# Nanobody substitutions against a bacterial NTF2 family protein

The target is a bacterial protein of the nuclear transport factor 2 (NTF2) family, possibly a single domain of it. The site spans strands, loops and a helical stretch, mixing aromatic, aliphatic and charged residues with several glycines.

Target sequence: MRPTVETLIKQAYTAFNNRDIDAVLMLMTPDVHWPNGWEGGYVEGHDDVRAYWTRQWKELDPYVQPISIHQREDEKIVVNVRQQVKDKHGKPLFNGMVKHIYTIESGLIKSMEIEY

Starting nanobody: EVQLQASGGGLVQAGGSLRLSCAASGRTLIITAIAWFRQAPGKEREFVTAIFLKRGRTSYTDSVKGRFTISRDNAKNTVYLEMNSLKPEDTAVYYCATMAPTFGANPNDPSVMQYWGQGTQVTVSS

Predicted complex (target, then binder):
Amino acid sequence: MRPTVETLIKQAYTAFNNRDIDAVLMLMTPDVHWPNGWEGGYVEGHDDVRAYWTRQWKELDPYVQPISIHQREDEKIVVNVRQQVKDKHGKPLFNGMVKHIYTIESGLIKSMEIEY
Amino acid sequence: EVQLQASGGGLVQAGGSLRLSCAASGRTLIITAIAWFRQAPGKEREFVTAIFLKRGRTSYTDSVKGRFTISRDNAKNTVYLEMNSLKPEDTAVYYCATMAPTFGANPNDPSVMQYWGQGTQVTVSS
């Protein structure tokens, strides 16, 4: 795995946890394919990702911590993530490990899938 | 904190219909989806269907598409599973479960379910 890809992935989690939508979108291709786990299905492109996260953050307070990052044989990037979700009053709703599987295109995030 | 009551099971002939109910009580304010799973004797629990509460998107396992319909009652904290054209292969204990707020799009994984009901038996005779 190239060091720039690892840096890219870490920057995406940091920007997300800081609620910096613009910073996260700069790390994604214009046609990014992203899972919508809160409402179901997927969102496509920067406008849809922004709209989705804006709706999510009105009701939820997620925190995503990358624990390990490695490249799979098919060149996809696997991140083991501690996911913590609270409501807006600080009540814990979820705390668990998930895998984020990234496809990188031209140095940017093209897509993500979640495995359990 | 969240309690789920699944009901509506019973014995039915092949080709028949049943309606299952899943009533949620307690704190249900932050639930992303309600899913139905089923477990036949000697088999692992398998995904049947789910409904995402925010926008009403539904998902079905292939073997039930066109036969089963999941819905939500706007006036109640209740989700329904209408099962039509039932087959002996549909015989199982049916469980409803709540999906925790996650970033995953896939309600098929029982490990992301936060609360489970006790289940209701569906038996389809040939």
């Amino acid at each position: 795995m190239r060091p720039t890809v690892e840096t890219l992935i870490k920057q995406a989690y940091t920007a997300f946890n800081n609620r910096d939508i613009d910073a996260v979108l700069m790390l994604m291709t214009p046609d990014v394919h992203w899972p919508n786990g809160w409402e179901g299905g997927y969102v496509e492109g920067h406008d849809d990702v922004r709209a989705y996260w804006t709706r999510q953050w009105k009701e939820l307070d997620p925190y995503v911590q990358p624990i390990s990052i490695h490249q799979r044989e098919d060149e996809k990037i696997v991140v083991n993530v501690r996911q913590q979700v609270k409501d807006k009053h600080g009540k814990p709703l979820f705390n668990g490990m998930v895998k984020h599987i990234y496809t990188i295109e031209s140095g940017l995030i093209k897509s993500m899938e979640i495995e359990y | 904190e969240v309690q789920l009551q699944a009901s509506g099971g019973g014995l039915v002939q092949a080709g028949g219909s049943l309606r299952l109910s899943c009533a949620a009580s307690g704190r249900t304010l932050i639930i992303t989806a309600i899913a139905w799973f089923r477990q036949a004797p000697g088999k692992e629990r398998e995904f049947v269907t789910a409904i995402f509460l925010k926008r009403g998107r539904t998902s079905y396992t292939d073997s039930v598409k066109g036969r089963f319909t999941i819905s939500r009652d706007n006036a109640k904290n209740t989700v329904y599973l209408e099962m039509n054209s039932l087959k002996p292969e549909d015989t199982a204990v049916y469980y409803c479960a709540t999906m925790a707020p996650t970033f995953g799009a896939n309600p098929n994984d029982p490990s992301v379910m936060q609360y489970w009901g006790q289940g209701t038996q569906v038996t389809v005779s040939s």

All structures and binding outcomes here are computed, not measured. Numbering is sequential along each chain rather than by an antibody scheme. Each mutant is compared with the baseline, the best design so far. The starting nanobody has no reliably modelled pose.

## F52L

What happens when the binder's Phe52, in CDR2, becomes a smaller leucine?

Result: F52L is predicted to weaken binding and is dropped. Neither version docks convincingly, so the comparison is uncertain and contacts cannot explain it.

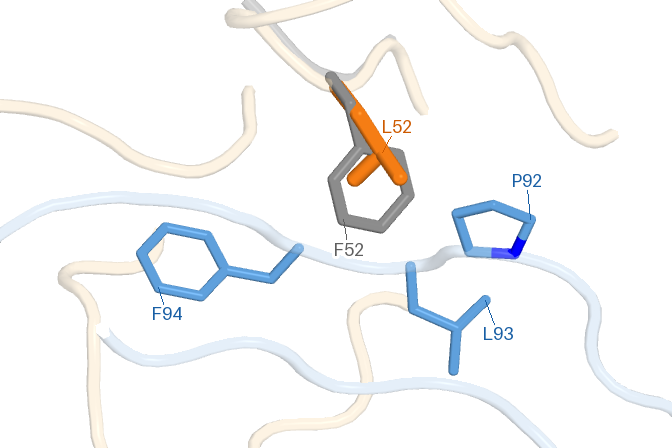
F52L near target Pro92, Leu93 and Phe94, with the old binder overlaid on the new pose (old side chain gray, new orange, target blue). Dashes in these pictures mark polar contacts in a single prediction; the text follows the consensus of the predictions, so the two can differ.

## T32Y

How does a bulky tyrosine fare in place of Thr32 in CDR1?

Result: T32Y is a predicted loss, and the baseline stands. Again, neither pose is dependable enough to suggest why.

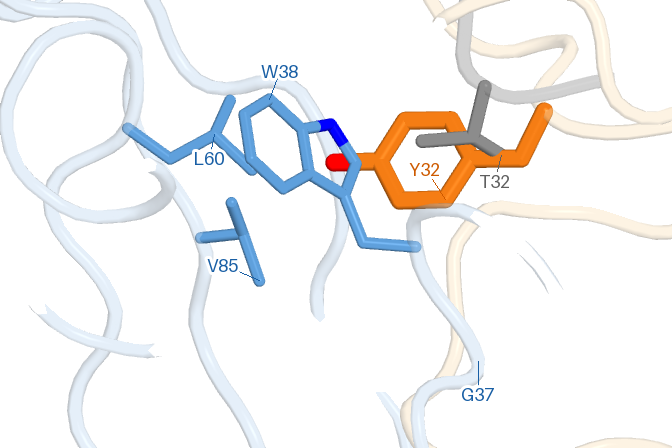
T32Y with target Gly37, Trp38, Leu60 and Val85.

## T102L + V112R

What follows from putting a leucine and an arginine into CDR3?

Result: The pair is predicted to strengthen binding and becomes the baseline. A credible pose emerges, with Leu102 against target Trp38, Gln56, Leu60 and Pro62. Arg112 hydrogen-bonds to the backbone of target Ile114 and touches Glu115. Leucine plausibly suits that largely nonpolar patch better than threonine, while arginine offers donors that valine lacks, but their contributions cannot be separated.

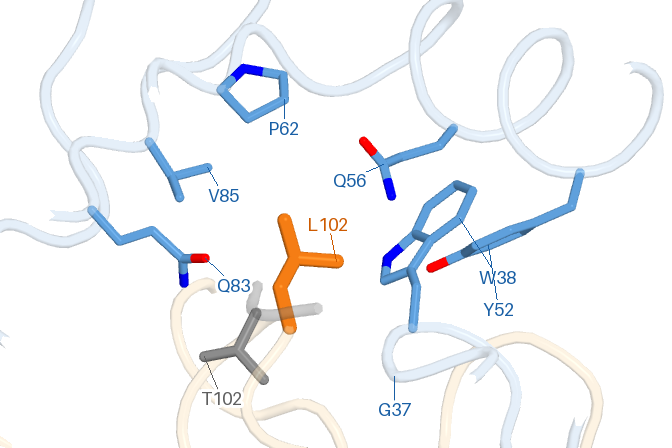
T102L with target Trp38, Gln56, Pro62 and Val85.

## M99R

What does a positive charge do at position 99 of CDR3?

Result: M99R is predicted to be deleterious and is discarded. Met99 has no consistent target contact, whereas arginine reaches target Tyr116. The pose shifts, however: Leu102 leaves target Trp38 and Gln56, and Ala100 leaves Phe94. New contacts from binder Leu29 and Phe103 apparently do not compensate.

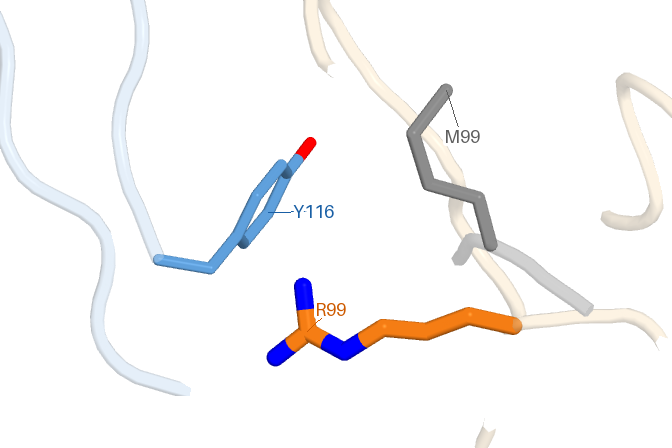
M99R with target Tyr116.

## F52W

Does a larger ring at CDR2 position 52 matter?

Result: F52W is predicted to be neutral, so Phe52 stays. Either ring lies against target Glu39 and Gly40, and tryptophan's extra area finds no new partner.

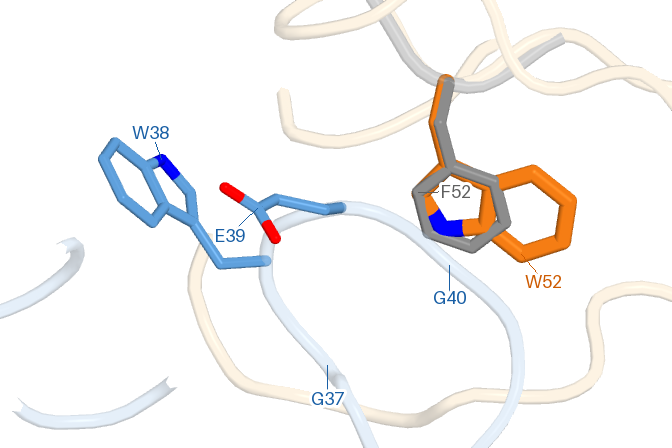
F52W with target Gly37, Trp38, Glu39 and Gly40.

## I30Y

What if Ile30 in CDR1 becomes tyrosine?

Result: This mutant is predicted to bind better and is the new baseline. Isoleucine touches only target Leu93, while tyrosine also reaches Leu60 and Asp87. Its longer ring and polar tip probably suit a spot where leucines adjoin an acidic residue.

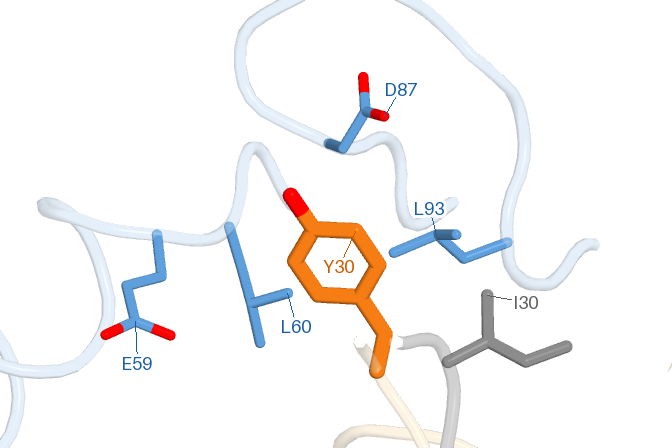
I30Y with target Leu60, Asp87 and Leu93, the old binder overlaid on the new pose.

## F52Y + K54M

How does CDR2 respond to gaining a hydroxyl and losing a charge?

Result: The mutant is predicted to bind worse and is set aside. Tyr52 keeps phenylalanine's contacts. Met54 still touches target Trp38 but loses lysine's contact with Glu39 and its salt bridge to Glu59. Leu102 also loses a backbone hydrogen bond to target Gln83. Removing a positive charge beside glutamates may contribute, though it is not tested alone.

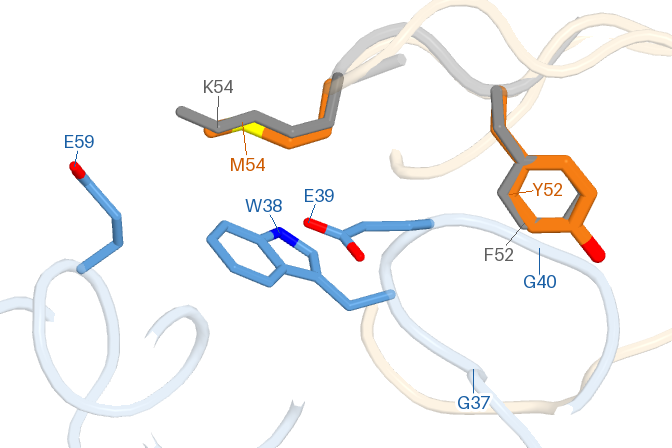
F52Y + K54M with target Trp38, Glu39, Gly40 and Glu59.

## L102M + Q114F

What comes of methionine and phenylalanine at these CDR3 positions?

Result: The pair is a predicted loss and is not kept. Met102 retains target Trp38, Gln56 and Leu60 but gives up Pro62, Val85 and the bond to Gln83. Binder Phe114 cannot make glutamine's hydrogen bond to the backbone of target Leu93 and finds no lasting substitute. CDR1 also loses contacts with target Pro92 and Asp87. Either substitution could be responsible.

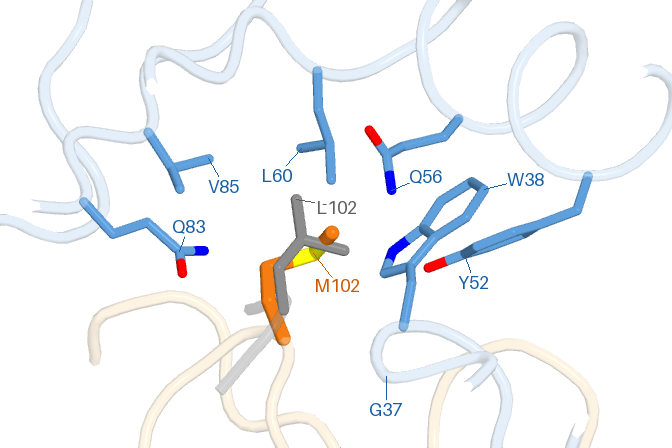
L102M with target Trp38, Gln56, Leu60, Gln83 and Val85.

## F52L + F103W

What about a smaller side chain in CDR2 with a larger one in CDR3?

Result: This combination is predicted to weaken binding sharply and is dropped. In the baseline, Phe52 rests on target Glu39 and Gly40, and Phe103 on Phe94 and Val98. The mutant has no trustworthy pose, so its contacts cannot reveal the cause.

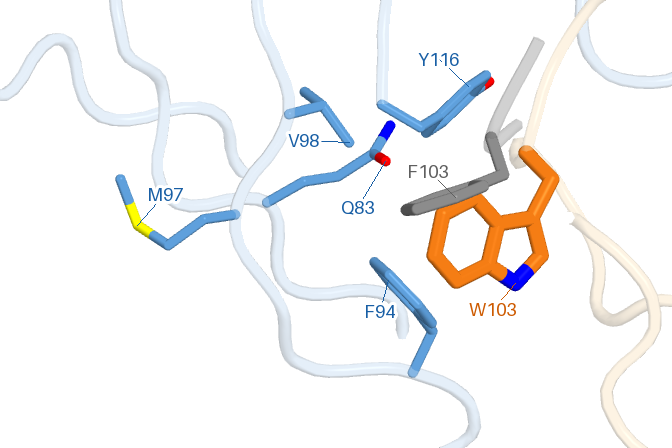
F103W with target Gln83, Phe94, Val98 and Tyr116.

## Y30K + A100R

How do added positive charges in CDR1 and CDR3 fare?

Result: They bring a large predicted loss, leaving the baseline unchanged. Tyr30 normally covers target Leu60, Asp87 and Leu93, and Ala100 touches Phe94. Long charged side chains may suit these mostly nonpolar surfaces poorly, but without a reliable mutant pose that remains a guess.

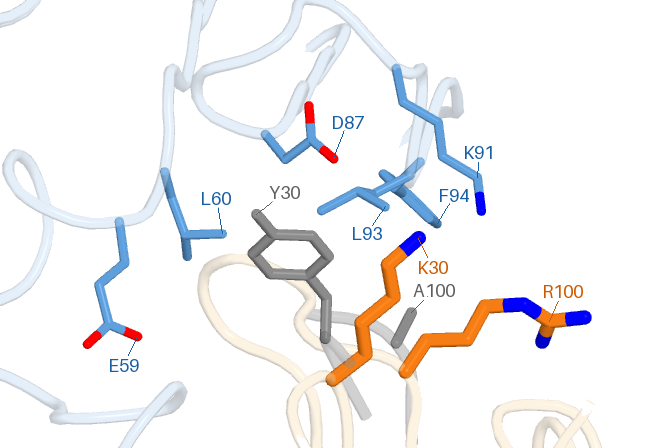
Y30K + A100R with target Leu60, Asp87, Leu93 and Phe94.

## F103L

What happens when Phe103 in CDR3 shrinks to leucine?

Result: F103L is predicted to be beneficial and joins the baseline. Leucine keeps target Phe94 and trades Val98 for Tyr116. Neighbouring Leu102 gains target Gly37, although Tyr30 loses Leu60. The smaller hydrophobic side chain may let CDR3 settle more comfortably.

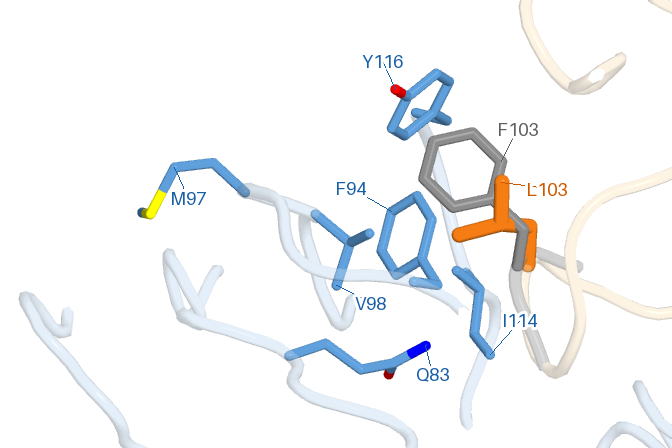
F103L with target Phe94, Val98 and Tyr116.

## A105L + R112E

How does CDR3 respond to added bulk and a charge reversal?

Result: The mutant is predicted to bind far worse and is discarded. Leu105 touches more target residues than alanine, but loses the backbone hydrogen bond with Gly41. Glu112 still meets target Tyr116 but cannot donate arginine's bond to the Ile114 backbone. Bonds from Leu102 to target Gly37 and from Gln114 to target Leu93 also vanish. These losses seem to outweigh the new contacts, including a bond from Arg57 to target Gly40, though neither substitution is isolated.

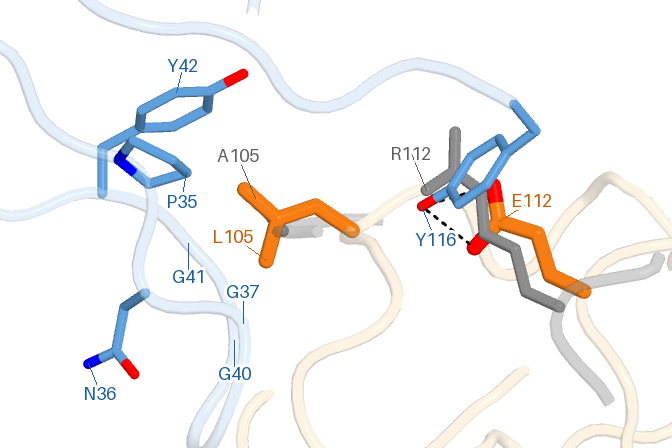
A105L + R112E with target Pro35, Gly37, Gly41, Tyr42 and Tyr116.

## F52Q + R55N

What do neutral amides do at these CDR2 positions?

Result: Together they are predicted to be deleterious and are not adopted. Gln52 keeps target Gly40 but loses Glu39. Binder Asn55 replaces a salt bridge to Glu39 with a hydrogen bond to its backbone, while removing a like-charge pairing with the target's own Arg55. Lys54 loses its bridge to target Glu59, and Arg57 leaves Gly40 and Gly41. This broader loosening of CDR2 may explain the outcome.

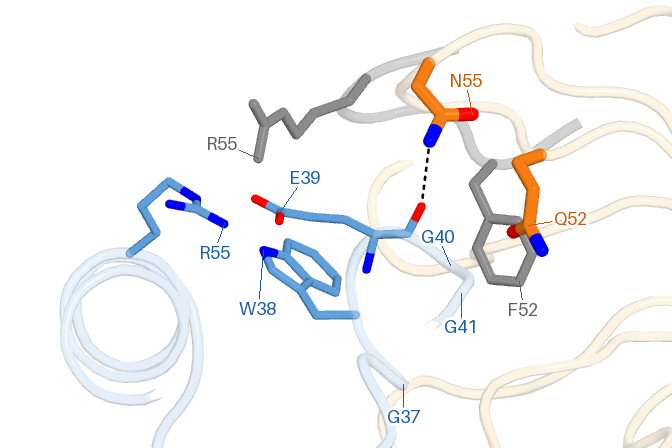
F52Q + R55N with target Glu39, Gly40, Gly41 and Arg55.

## F52W + R57F

How does CDR2 fare with tryptophan and phenylalanine together?

Result: The pair is a predicted gain and becomes the baseline. Trp52 now spans target Gly37, Trp38, Glu39 and Gly40, while Phe57 takes over arginine's contacts with Gly40 and Gly41. Glycines leave backbone exposed, which plausibly suits flat rings. Tyr30 regains target Leu60, though Lys54's bridge to Glu59 and Ala105's bond with Gly41 disappear. F52W alone is predicted to be neutral on an earlier baseline, so the gain may need Phe57 or the changed surroundings.

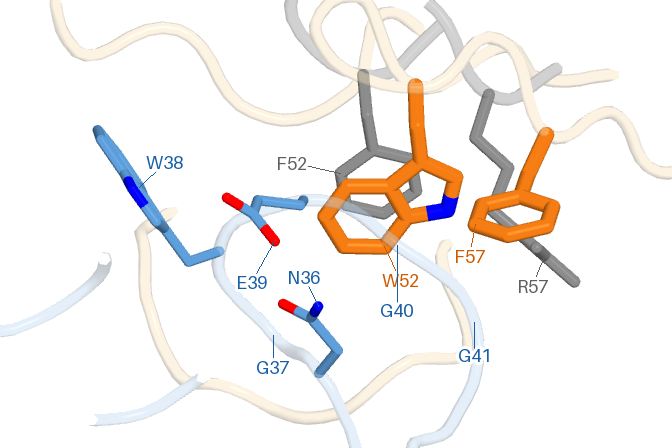
F52W + R57F with target Gly37, Trp38, Glu39, Gly40 and Gly41.

## T32H + A100P

What follows from histidine in CDR1 and proline in CDR3?

Result: The mutant is predicted to bind much worse, and the baseline stays. His32 and Pro100 keep their predecessors' contacts with target Trp38 and Phe94, respectively. Arg27 loses its salt bridge to target Asp87, Tyr30 leaves Leu60 and Trp52 stops packing on Gly37, but hydrogen bonds form elsewhere and Lys54's bridge returns. These exchanges do not explain so large a loss.

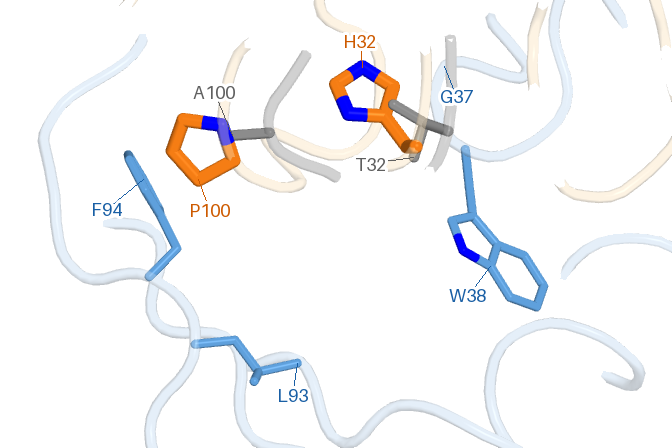
T32H + A100P with target Gly37, Trp38, Leu93 and Phe94.

## What the predictions favor

The best design carries I30Y + F52W + R57F + T102L + F103L + V112R. It has a confidently modelled interface and is predicted to bind far better than the start.

Final nanobody: EVQLQASGGGLVQAGGSLRLSCAASGRTLYITAIAWFRQAPGKEREFVTAIWLKRGFTSYTDSVKGRFTISRDNAKNTVYLEMNSLKPEDTAVYYCATMAPLLGANPNDPSRMQYWGQGTQVTVSS

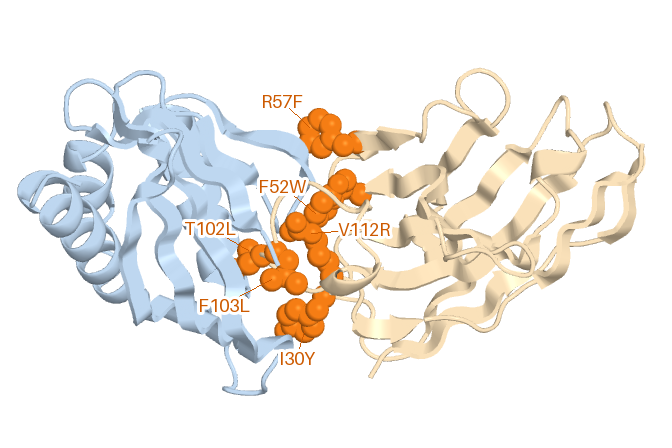
The final complex, with the target pale blue, the binder pale orange and side chains that differ from the start as orange spheres.

The predictions favor moderately sized hydrophobic side chains in CDR3: Leu102 among target Trp38, Leu60, Pro62 and Val85, and Leu103 against Phe94 and Tyr116. They also favor Tyr30 across target Leu60, Asp87 and Leu93, and aromatic rings at binder positions 52 and 57 over the stretch from Gly37 to Gly41.

Polar contacts complete the modelled interface. Binder Arg112 and Gln114 donate hydrogen bonds to the target backbone, and binder Arg27 and Arg55 pair with target Asp87 and Glu39. Lys54's salt bridge appears dispensable.

The predictions disfavor arginine at binder position 99. Larger side chains at 32, 100, 103 or 105, non-aromatic ones at 52, and removing the donors at 112 or 114 also accompany predicted losses, although most of that evidence comes from paired substitutions or uncertain poses.